Mutations in a minibinder against GrpE

The target is the nucleotide exchange factor GrpE from Cyanobacteriota.

Target sequence: MTLSSKQDYTQLLQQLMQRLGFSSYRQLSRSAGVSEKQLRRLRSGEVSQIRVETLLKLSQALQVSASELLATFSLESTAPASQFTGDEVEALRQEYQRLQAKSEQQQEALRQEFQQSSLQTLESWLLQWPTAAHAAQQNPQLPAVRLVPLVRPMEQLLQEWGVEAIASVGSELPYDPQWHQLMEGTAKFGEIVRVRYTGYRWQEKLLYRAKVSPVVDASQV

Starting binder, 86 residues: SAYLRFRRAFDRYLIRNMGVDLSGASASENPSDDEMERWVSLALIAMLGADDSDPDVQALRRAMRQLAENNPVLREMLEQAERDSQ

In silico complex, binder last:
Amino acid sequence: MTLSSKQDYTQLLQQLMQRLGFSSYRQLSRSAGVSEKQLRRLRSGEVSQIRVETLLKLSQALQVSASELLATFSLESTAPASQFTGDEVEALRQEYQRLQAKSEQQQEALRQEFQQSSLQTLESWLLQWPTAAHAAQQNPQLPAVRLVPLVRPMEQLLQEWGVEAIASVGSELPYDPQWHQLMEGTAKFGEIVRVRYTGYRWQEKLLYRAKVSPVVDASQV
Amino acid sequence: SAYLRFRRAFDRYLIRNMGVDLSGASASENPSDDEMERWVSLALIAMLGADDSDPDVQALRRAMRQLAENNPVLREMLEQAERDSQ
């Protein structure tokens, strides 16, 4: 596969990318859902070796028709003989619409499964809380500690999503500004602070830092 | 089981004394400690200020005592509730 496919369409692809706001091949690759290897094939004039579904993805991302891609990025085309016919364009359009509808259906199914799983984990809280809240409103002397067990399903849901508390409220631990935020004063890395409000991380992503304060020992104030 | 007897006594209390029907809520035949603690805690919330001469209240307290017989956490919950009522 030799010299006949060595044309370089890099500048042409870059011009299309610039018009559409793509600043890198990686960005285009992610947006179109195609590999960077396929982008290299497009740049090298190997467009006829790219599968139809990949061409359709590139066509959508670059906002040009598949026939225009073939005509523009090809060494081997005589333009009329290698162009898609109207029947081929309609077949490609129908396939694109079918794939898009399937993707939308899959997204909705996943959303419904997520909602159903969340409701299952929250089931007892959903059933118990309205009764507990009503009783608390009727009896203002209700000890608040009796409400604490009823919120455990919410903690379980967060755990299932991979959300972790960074620290326990009231605990004392070494200060780390990556995970903790001082509410007042100063502390150096590693100095003991008390957690006033927990923070959270989702998997490895920081959502909220734990809010901490310097420890004041009653015997040392 | 003692847990299912407690749940039935609590369902009856809720319907007759609060007009609340939770009998459709699932009840495990072999409940976790967490399930037992949540439902006992709800029962103690609902019974706050209840009339001890009411047979439904008496049956529910008896069922809770039986459930707590071999469960130290539930026993402490019931003892604390009794202390709070003094």

Every structure and outcome described here is a model's prediction, not an experimental finding.

Mutant 1. Leu42, in helix 2 of the binder, rests against the target's Gln128, Thr131 and Ala132. Would you expect L42F to loosen the predicted hold of the starting design, which serves as the parent?

Result: No, the predicted hold tightens greatly, and this mutant becomes the parent. Phe42 lies against target Gln128 and Thr131. Binder Asp34 gains packing against target Arg152, while binder Trp39 loses its contact with Gln128. The larger, flat ring probably covers this stretch of target helix better than leucine does.

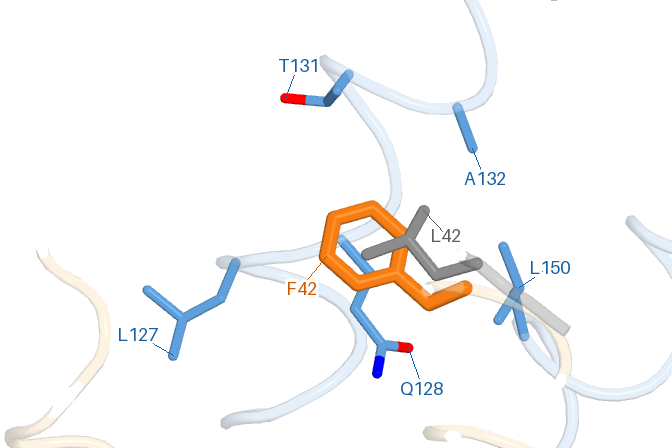
L42F, with the old side chain in gray, the new one in orange, and target Leu127, Gln128, Thr131, Ala132 and Leu150 in blue. Only one of the repeated predictions is pictured each time, with dashes for its possible hydrogen bonds; the text goes by what most predictions agree on, which may be fewer bonds.

Mutant 2. Binder Ala25, in a loop, grazes target Glu123 and Leu127. Binder Arg38, in helix 2, hydrogen-bonds to target Ser124 and leans on Pro149 and Pro153. Is A25V+R38I predicted to gain affinity?

Result: No, predicted affinity falls, and the parent stays. Val25 settles against Glu123 and Leu127, and Ile38 against both prolines and target Arg152. However, the bond to Ser124 disappears, as do those from binder Ser26 to Glu123. The added nonpolar contact may not repay the lost hydrogen bonding.

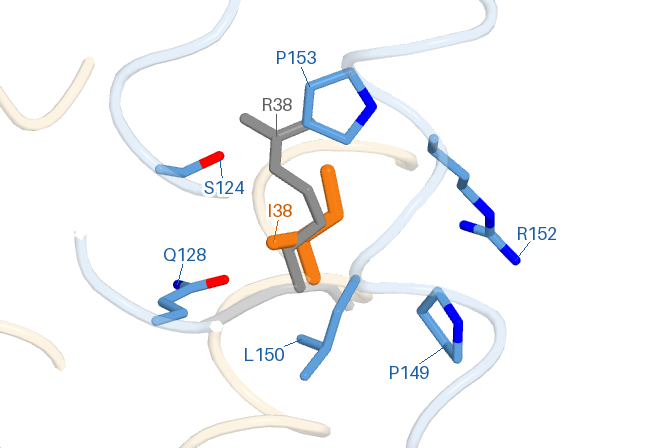
R38I beside target Ser124, Pro149, Arg152 and Pro153.

Mutant 3. Binder Ala25 sits just within reach of target Glu123 and Leu127, and binder Phe42 meets target Gln128 and Thr131. Does A25K+F42W damage modelled binding?

Result: It does; modelled binding suffers badly, and the parent is kept. Lys25 forms a salt bridge with Glu123, but binder Ser26 loses its hydrogen bonds to that residue. Trp42 touches Leu127 and Gln128 and leaves Thr131. The indole may be too bulky to sit as the phenyl ring does, though the loop mutation could share the blame.

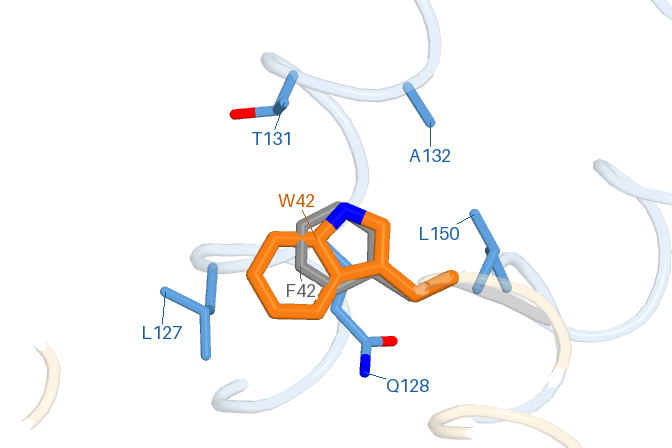
F42W beside target Leu127, Gln128 and Thr131.

Mutant 4. Ile45, in the binder's helix 2, presses against target Ala132 and Arg146. Is the I45M mutant predicted to bind less or more avidly than the parent?

Result: Far less avidly, by prediction, so Ile45 stays. The mutant cannot be placed reliably on the target, leaving no new contacts to read. One inference is that this site needs the compact, branched shape of isoleucine, which a flexible methionine cannot supply despite being hydrophobic too.

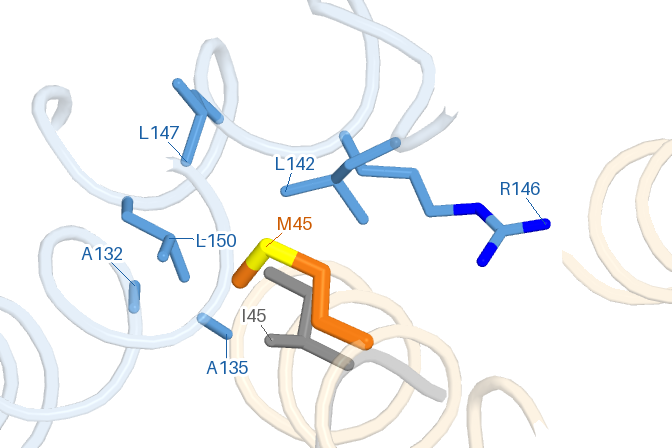
I45M with target Ala132, Leu142, Arg146, Leu147 and Leu150.

Mutant 5. The binder's loop residue Ser26 makes backbone and side-chain hydrogen bonds with target Glu123, and its helix 2 residue Asp34 lies against target Arg152 in a salt bridge. Is S26K+D34W predicted to be affinity-enhancing, affinity-reducing or affinity-neutral?

Result: Strongly affinity-reducing in the model, and the parent stands. No dependable bound arrangement emerges. Tryptophan cannot pair with the charge of Arg152, and lysine lacks serine's short hydroxyl side chain, so either mutation could be responsible.

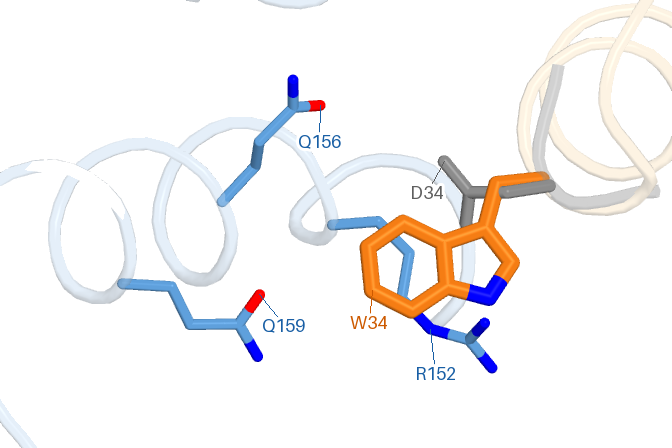
D34W with target Arg152, Gln156 and Gln159.

Mutant 6. Binder Leu48, in the loop after helix 2, contacts Asn139 and Leu142 in a target loop. Binder Ala81, in helix 4, only brushes target Arg146. Would you expect L48F+A81S to loosen the predicted hold?

Result: No, the predicted hold tightens, and both mutations pass into the new parent. Phe48 keeps leucine's partners and also reaches target Gln141 and Pro143, while Ser81 hydrogen-bonds to Arg146. Wider coverage of the loop and the new polar link are both plausible causes, and their shares cannot be separated.

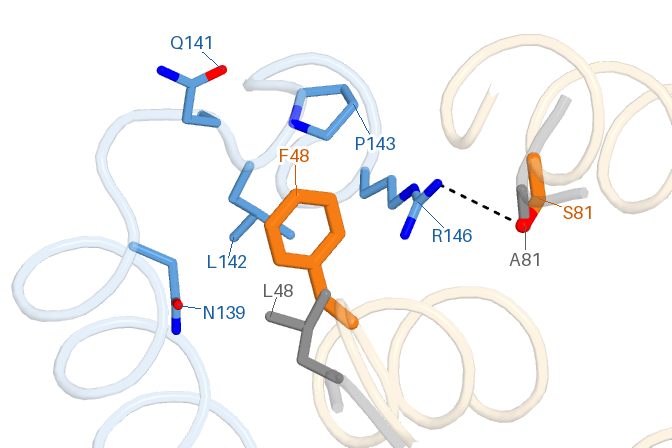
L48F+A81S with target Asn139, Gln141, Leu142, Pro143 and Arg146.

Mutant 7. Binder Ser26 hydrogen-bonds to target Glu123. Binder Asp84, in helix 4, rests on target Pro143 and forms a salt bridge with Arg146. Is S26N+D84Y a predicted gain in affinity?

Result: No, it reduces predicted affinity, and the parent is retained. Asn26 makes only glancing contact with Glu123, and Tyr84 only skims target Gln141. Both positions give up specific polar interactions for little in return, which likely explains the decline.

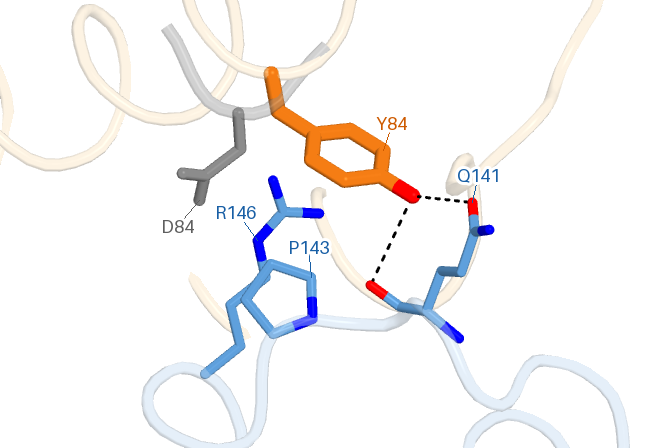
D84Y near target Gln141, Pro143 and Arg146.

Mutant 8. Neither Phe10, in the binder's helix 1, nor Ala46, in its helix 2, keeps up a contact with the target. Does F10N+A46V damage modelled binding?

Result: It does not; modelled binding improves, and this mutant becomes the parent. Asn10 still has no lasting contact, and Val46 just grazes target Thr131. The contacts do not explain the gain, and neither mutation can be credited alone.

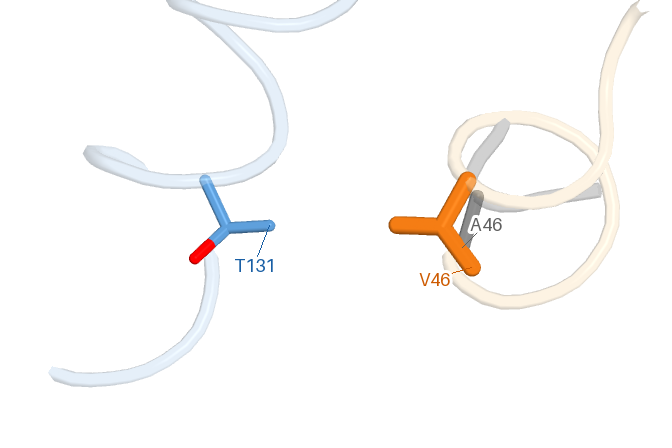
A46V next to target Thr131.

Mutant 9. In the binder's helix 2, Leu44 lies against target Arg146 and hydrogen-bonds to it through the backbone, while Val46 lightly touches target Thr131. Is L44F+V46I expected to bind less or more avidly than the parent?

Result: About equally avidly in the model, so the parent is unchanged. Phe44 still meets Arg146 but without the hydrogen bond, and Ile46 remains at the edge of Thr131. Binder Asp84 also slips off target Pro143. The larger side chains appear to fit without finding anything new to cover.

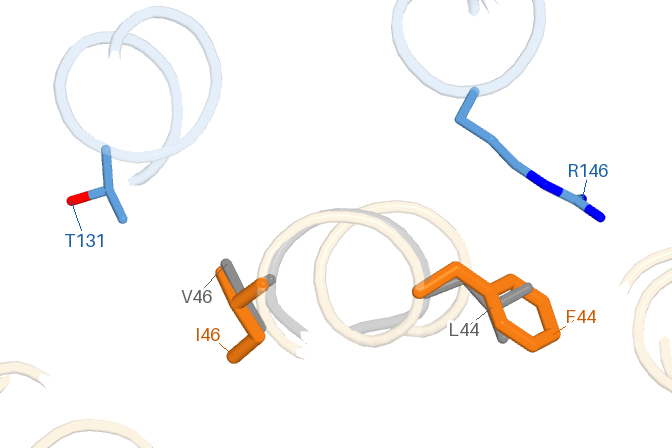
L44F+V46I with target Thr131 and Arg146.

Mutant 10. In the current parent, binder Phe42 nestles among target Gln128, Thr131, Ala132 and Leu150, and binder Asp84 touches target Pro143 and pairs with Arg146. Is F42V+D84E predicted to enhance affinity, reduce it or leave it alone?

Result: Predicted affinity drops sharply, and the mutant is set aside. Glu84 preserves aspartate's interactions, whereas Val42 keeps only Gln128 and Leu150. Binder Trp39 and Ile45 also lose contact with target Ser124 and Leu150, respectively. This points to valine underfilling the site, although that mutation is not tested alone.

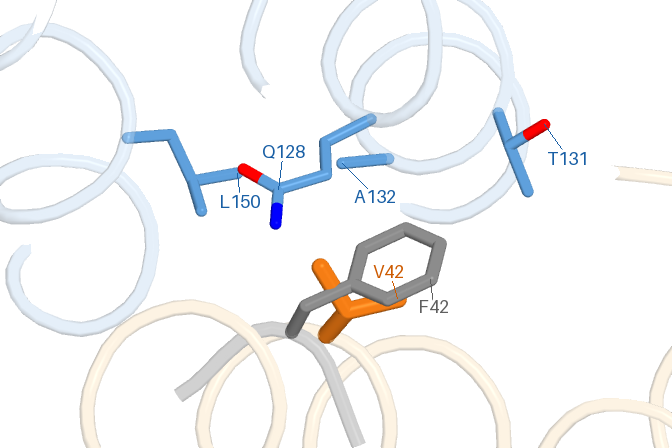
F42V among target Gln128, Thr131, Ala132 and Leu150.

Mutant 11. Binder Leu44 holds target Arg146 through packing and a backbone hydrogen bond, and binder Phe48 covers target Asn139, Gln141, Leu142 and Pro143. Would you expect L44Y+F48E to loosen the predicted hold?

Result: Yes, the predicted hold loosens, and the parent stays. Tyr44 touches Arg146 without the hydrogen bond. Glu48 gains a salt bridge to Arg146 but lets go of Gln141 and Pro143. Because mutant 9 tolerates a ring at position 44, losing the ring at 48 is the likelier cause.

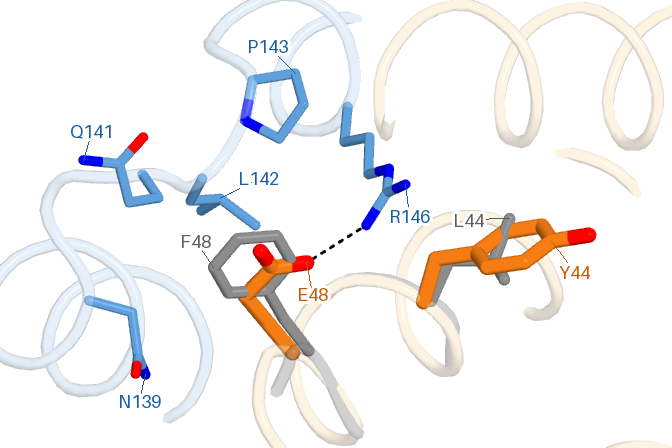
L44Y+F48E with target Asn139, Gln141, Leu142, Pro143 and Arg146.

Mutant 12. Binder Ser26 bonds to target Glu123 through backbone and side chain, while binder Arg38 hydrogen-bonds to target Ser124 and leans on Pro153. Does S26Y+R38V bring a predicted gain in affinity?

Result: No, predicted affinity is about the same, and the parent is kept. Tyr26 retains the backbone bond to Glu123. Val38 gives up arginine's contacts but, like binder Glu37, now presses on target Arg152. Either the old side chains matter little or the new packing offsets their loss.

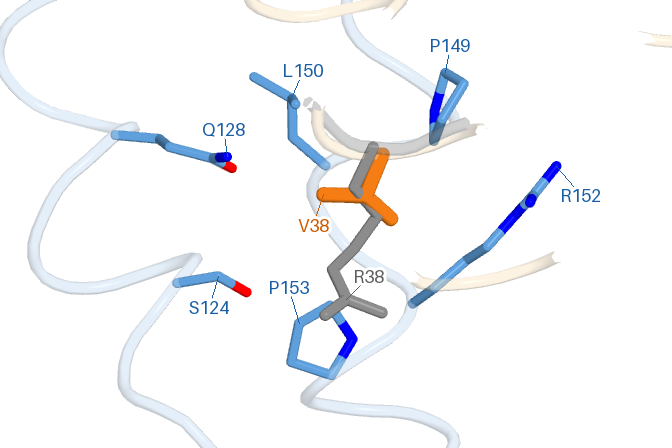
R38V beside target Ser124, Arg152 and Pro153.

Mutant 13. Binder Met18, in helix 1, contacts target Thr131, and binder Leu22, in the following loop, contacts target Leu127. Does M18L+L22N damage modelled binding?

Result: It does not; modelled binding is roughly stable, and the parent remains. Leu18 and Asn22 keep only faint contact with the same partners. That this costs so little suggests both positions are peripheral.

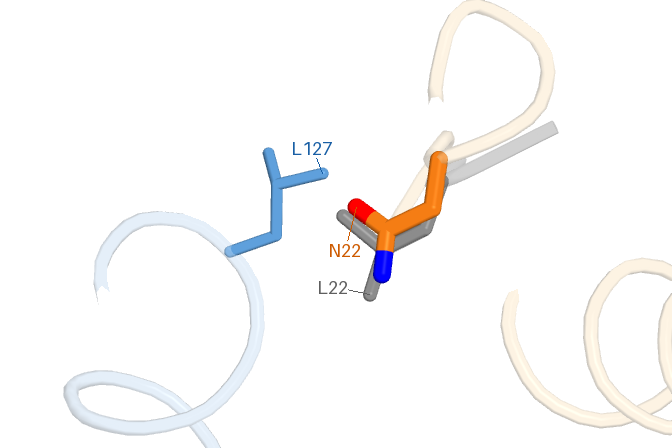
L22N next to target Leu127.

Mutant 14. Binder Arg38 engages target Ser124 and Pro153, and one helical turn away binder Phe42 meets target Gln128, Thr131, Ala132 and Leu150. Is R38K+F42N predicted to bind less or more avidly than the parent?

Result: Far less avidly, the model predicts, and neither mutation is kept. The binder has no trustworthy placement on the target. Lysine conserves the charge at a position that accepts valine in mutant 12, so suspicion falls on the small, polar asparagine replacing the ring.

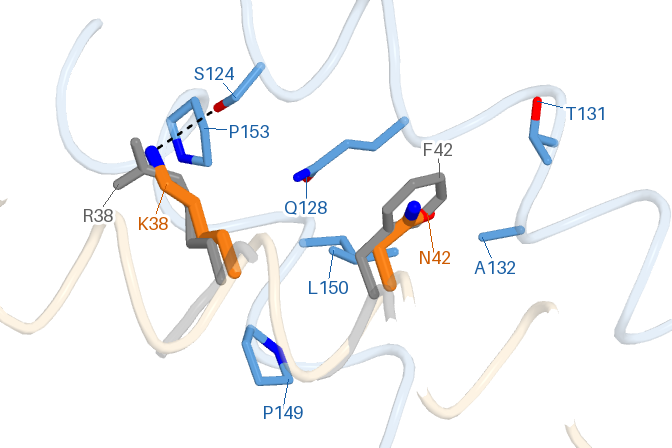
R38K+F42N with target Ser124, Gln128, Thr131, Ala132, Leu150 and Pro153.

Mutant 15. Binder Phe42 spans target Gln128, Thr131, Ala132 and Leu150, while binder Phe48 lies along the target loop from Asn139 to Pro143. How would you categorise the predicted effect of F42L+F48D: enhancing, reducing or neutral?

Result: Affinity-reducing in the prediction, so the parent stands. Leu42 reaches only Gln128 and Ala132, and binder Trp39 and Ile45 part from target Ser124 and Leu150. Asp48 hydrogen-bonds to Asn139, touches target Leu142 and forms a salt bridge with target Arg146. Undoing L42F probably accounts for some of the loss, and the new polar links do not make it up.

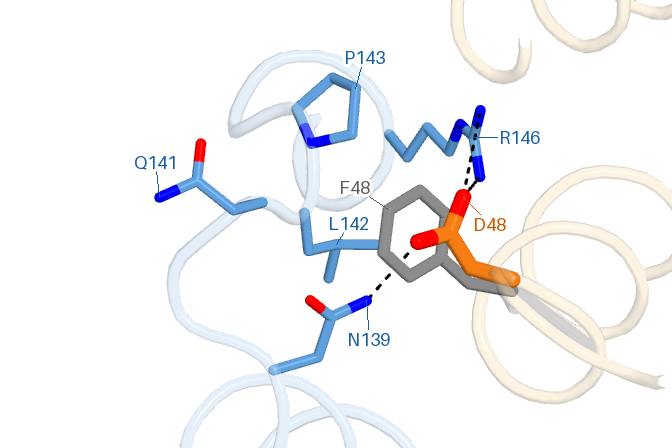
F48D beside target Asn139, Leu142 and Arg146.

Mutant 16. The ring of binder Phe42 contacts target Gln128, Thr131, Ala132 and Leu150. Would you expect F42T alone to loosen the predicted hold?

Result: Yes, the predicted hold loosens greatly, and Phe42 stays. Thr42 hydrogen-bonds to Gln128 but loses the ring's packing, and binder Trp39 and Ile45 again lose target Ser124 and Leu150. The ring seems both to fill its own site and to help seat its neighbours, which a hydrogen bond does not replace.

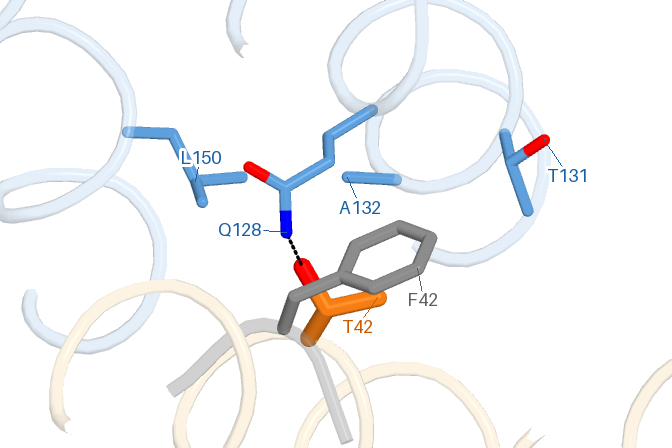
F42T among target Gln128, Thr131, Ala132 and Leu150.

Mutant 17. Binder Arg38 reaches target Ser124 and Pro153, and binder Phe42 sits against target Gln128, Thr131, Ala132 and Leu150. Is R38E+F42S a predicted gain-of-affinity pair?

Result: No, predicted affinity falls steeply, and the parent is retained. The modelled complex is too uncertain for contacts to be assigned. Serine probably leaves the ring's site largely empty, and the charge reversal at position 38 may add to the cost.

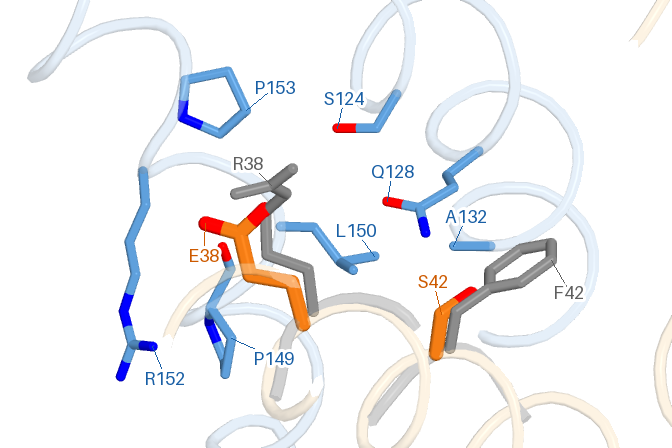
R38E+F42S laid onto the parent's pose, with target Ser124, Gln128, Ala132, Leu150, Arg152 and Pro153.

The best design overall is mutant 8, which carries F10N+L42F+A46V+L48F+A81S. It is predicted to bind far better than the starting design, and its interface is modelled with confidence.

Final sequence: SAYLRFRRANDRYLIRNMGVDLSGASASENPSDDEMERWVSFALIVMFGADDSDPDVQALRRAMRQLAENNPVLREMLEQSERDSQ

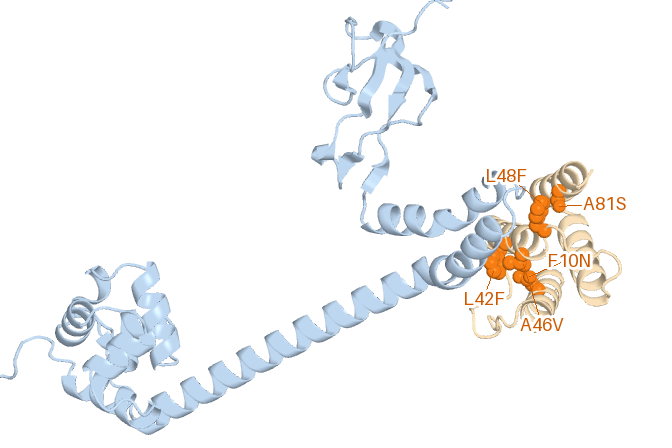
The final complex, with the target in pale blue, the binder in pale orange and the side chains that differ from the start as orange spheres.

The predictions favor a binder whose helix 2 presents well-fitted hydrophobic side chains. At binder position 42 they favor phenylalanine, facing target Gln128, Thr131, Ala132 and Leu150; leucine and threonine are much poorer, and every paired mutation that replaces it also loses. At position 45 they favor isoleucine over methionine, against target Ala132, Leu142, Arg146, Leu147 and Leu150. At position 48, designs with phenylalanine over the target's Asn139 to Pro143 loop fare best, though that evidence comes from paired mutations.

Around this core, the favored design offers polar partners to the target's charges: binder Asp34 and Glu37 for target Arg152, binder Ser81 and Asp84 for target Arg146, and a backbone hydrogen bond from binder position 26 to target Glu123. Binder positions 18, 22, 38, 44 and 46 tolerate some change. The predictions argue against small, polar or oversized residues at 42, acidic residues at 48, and aromatic replacements for Asp34 or Asp84, with the caution that most of these are seen only alongside a second mutation.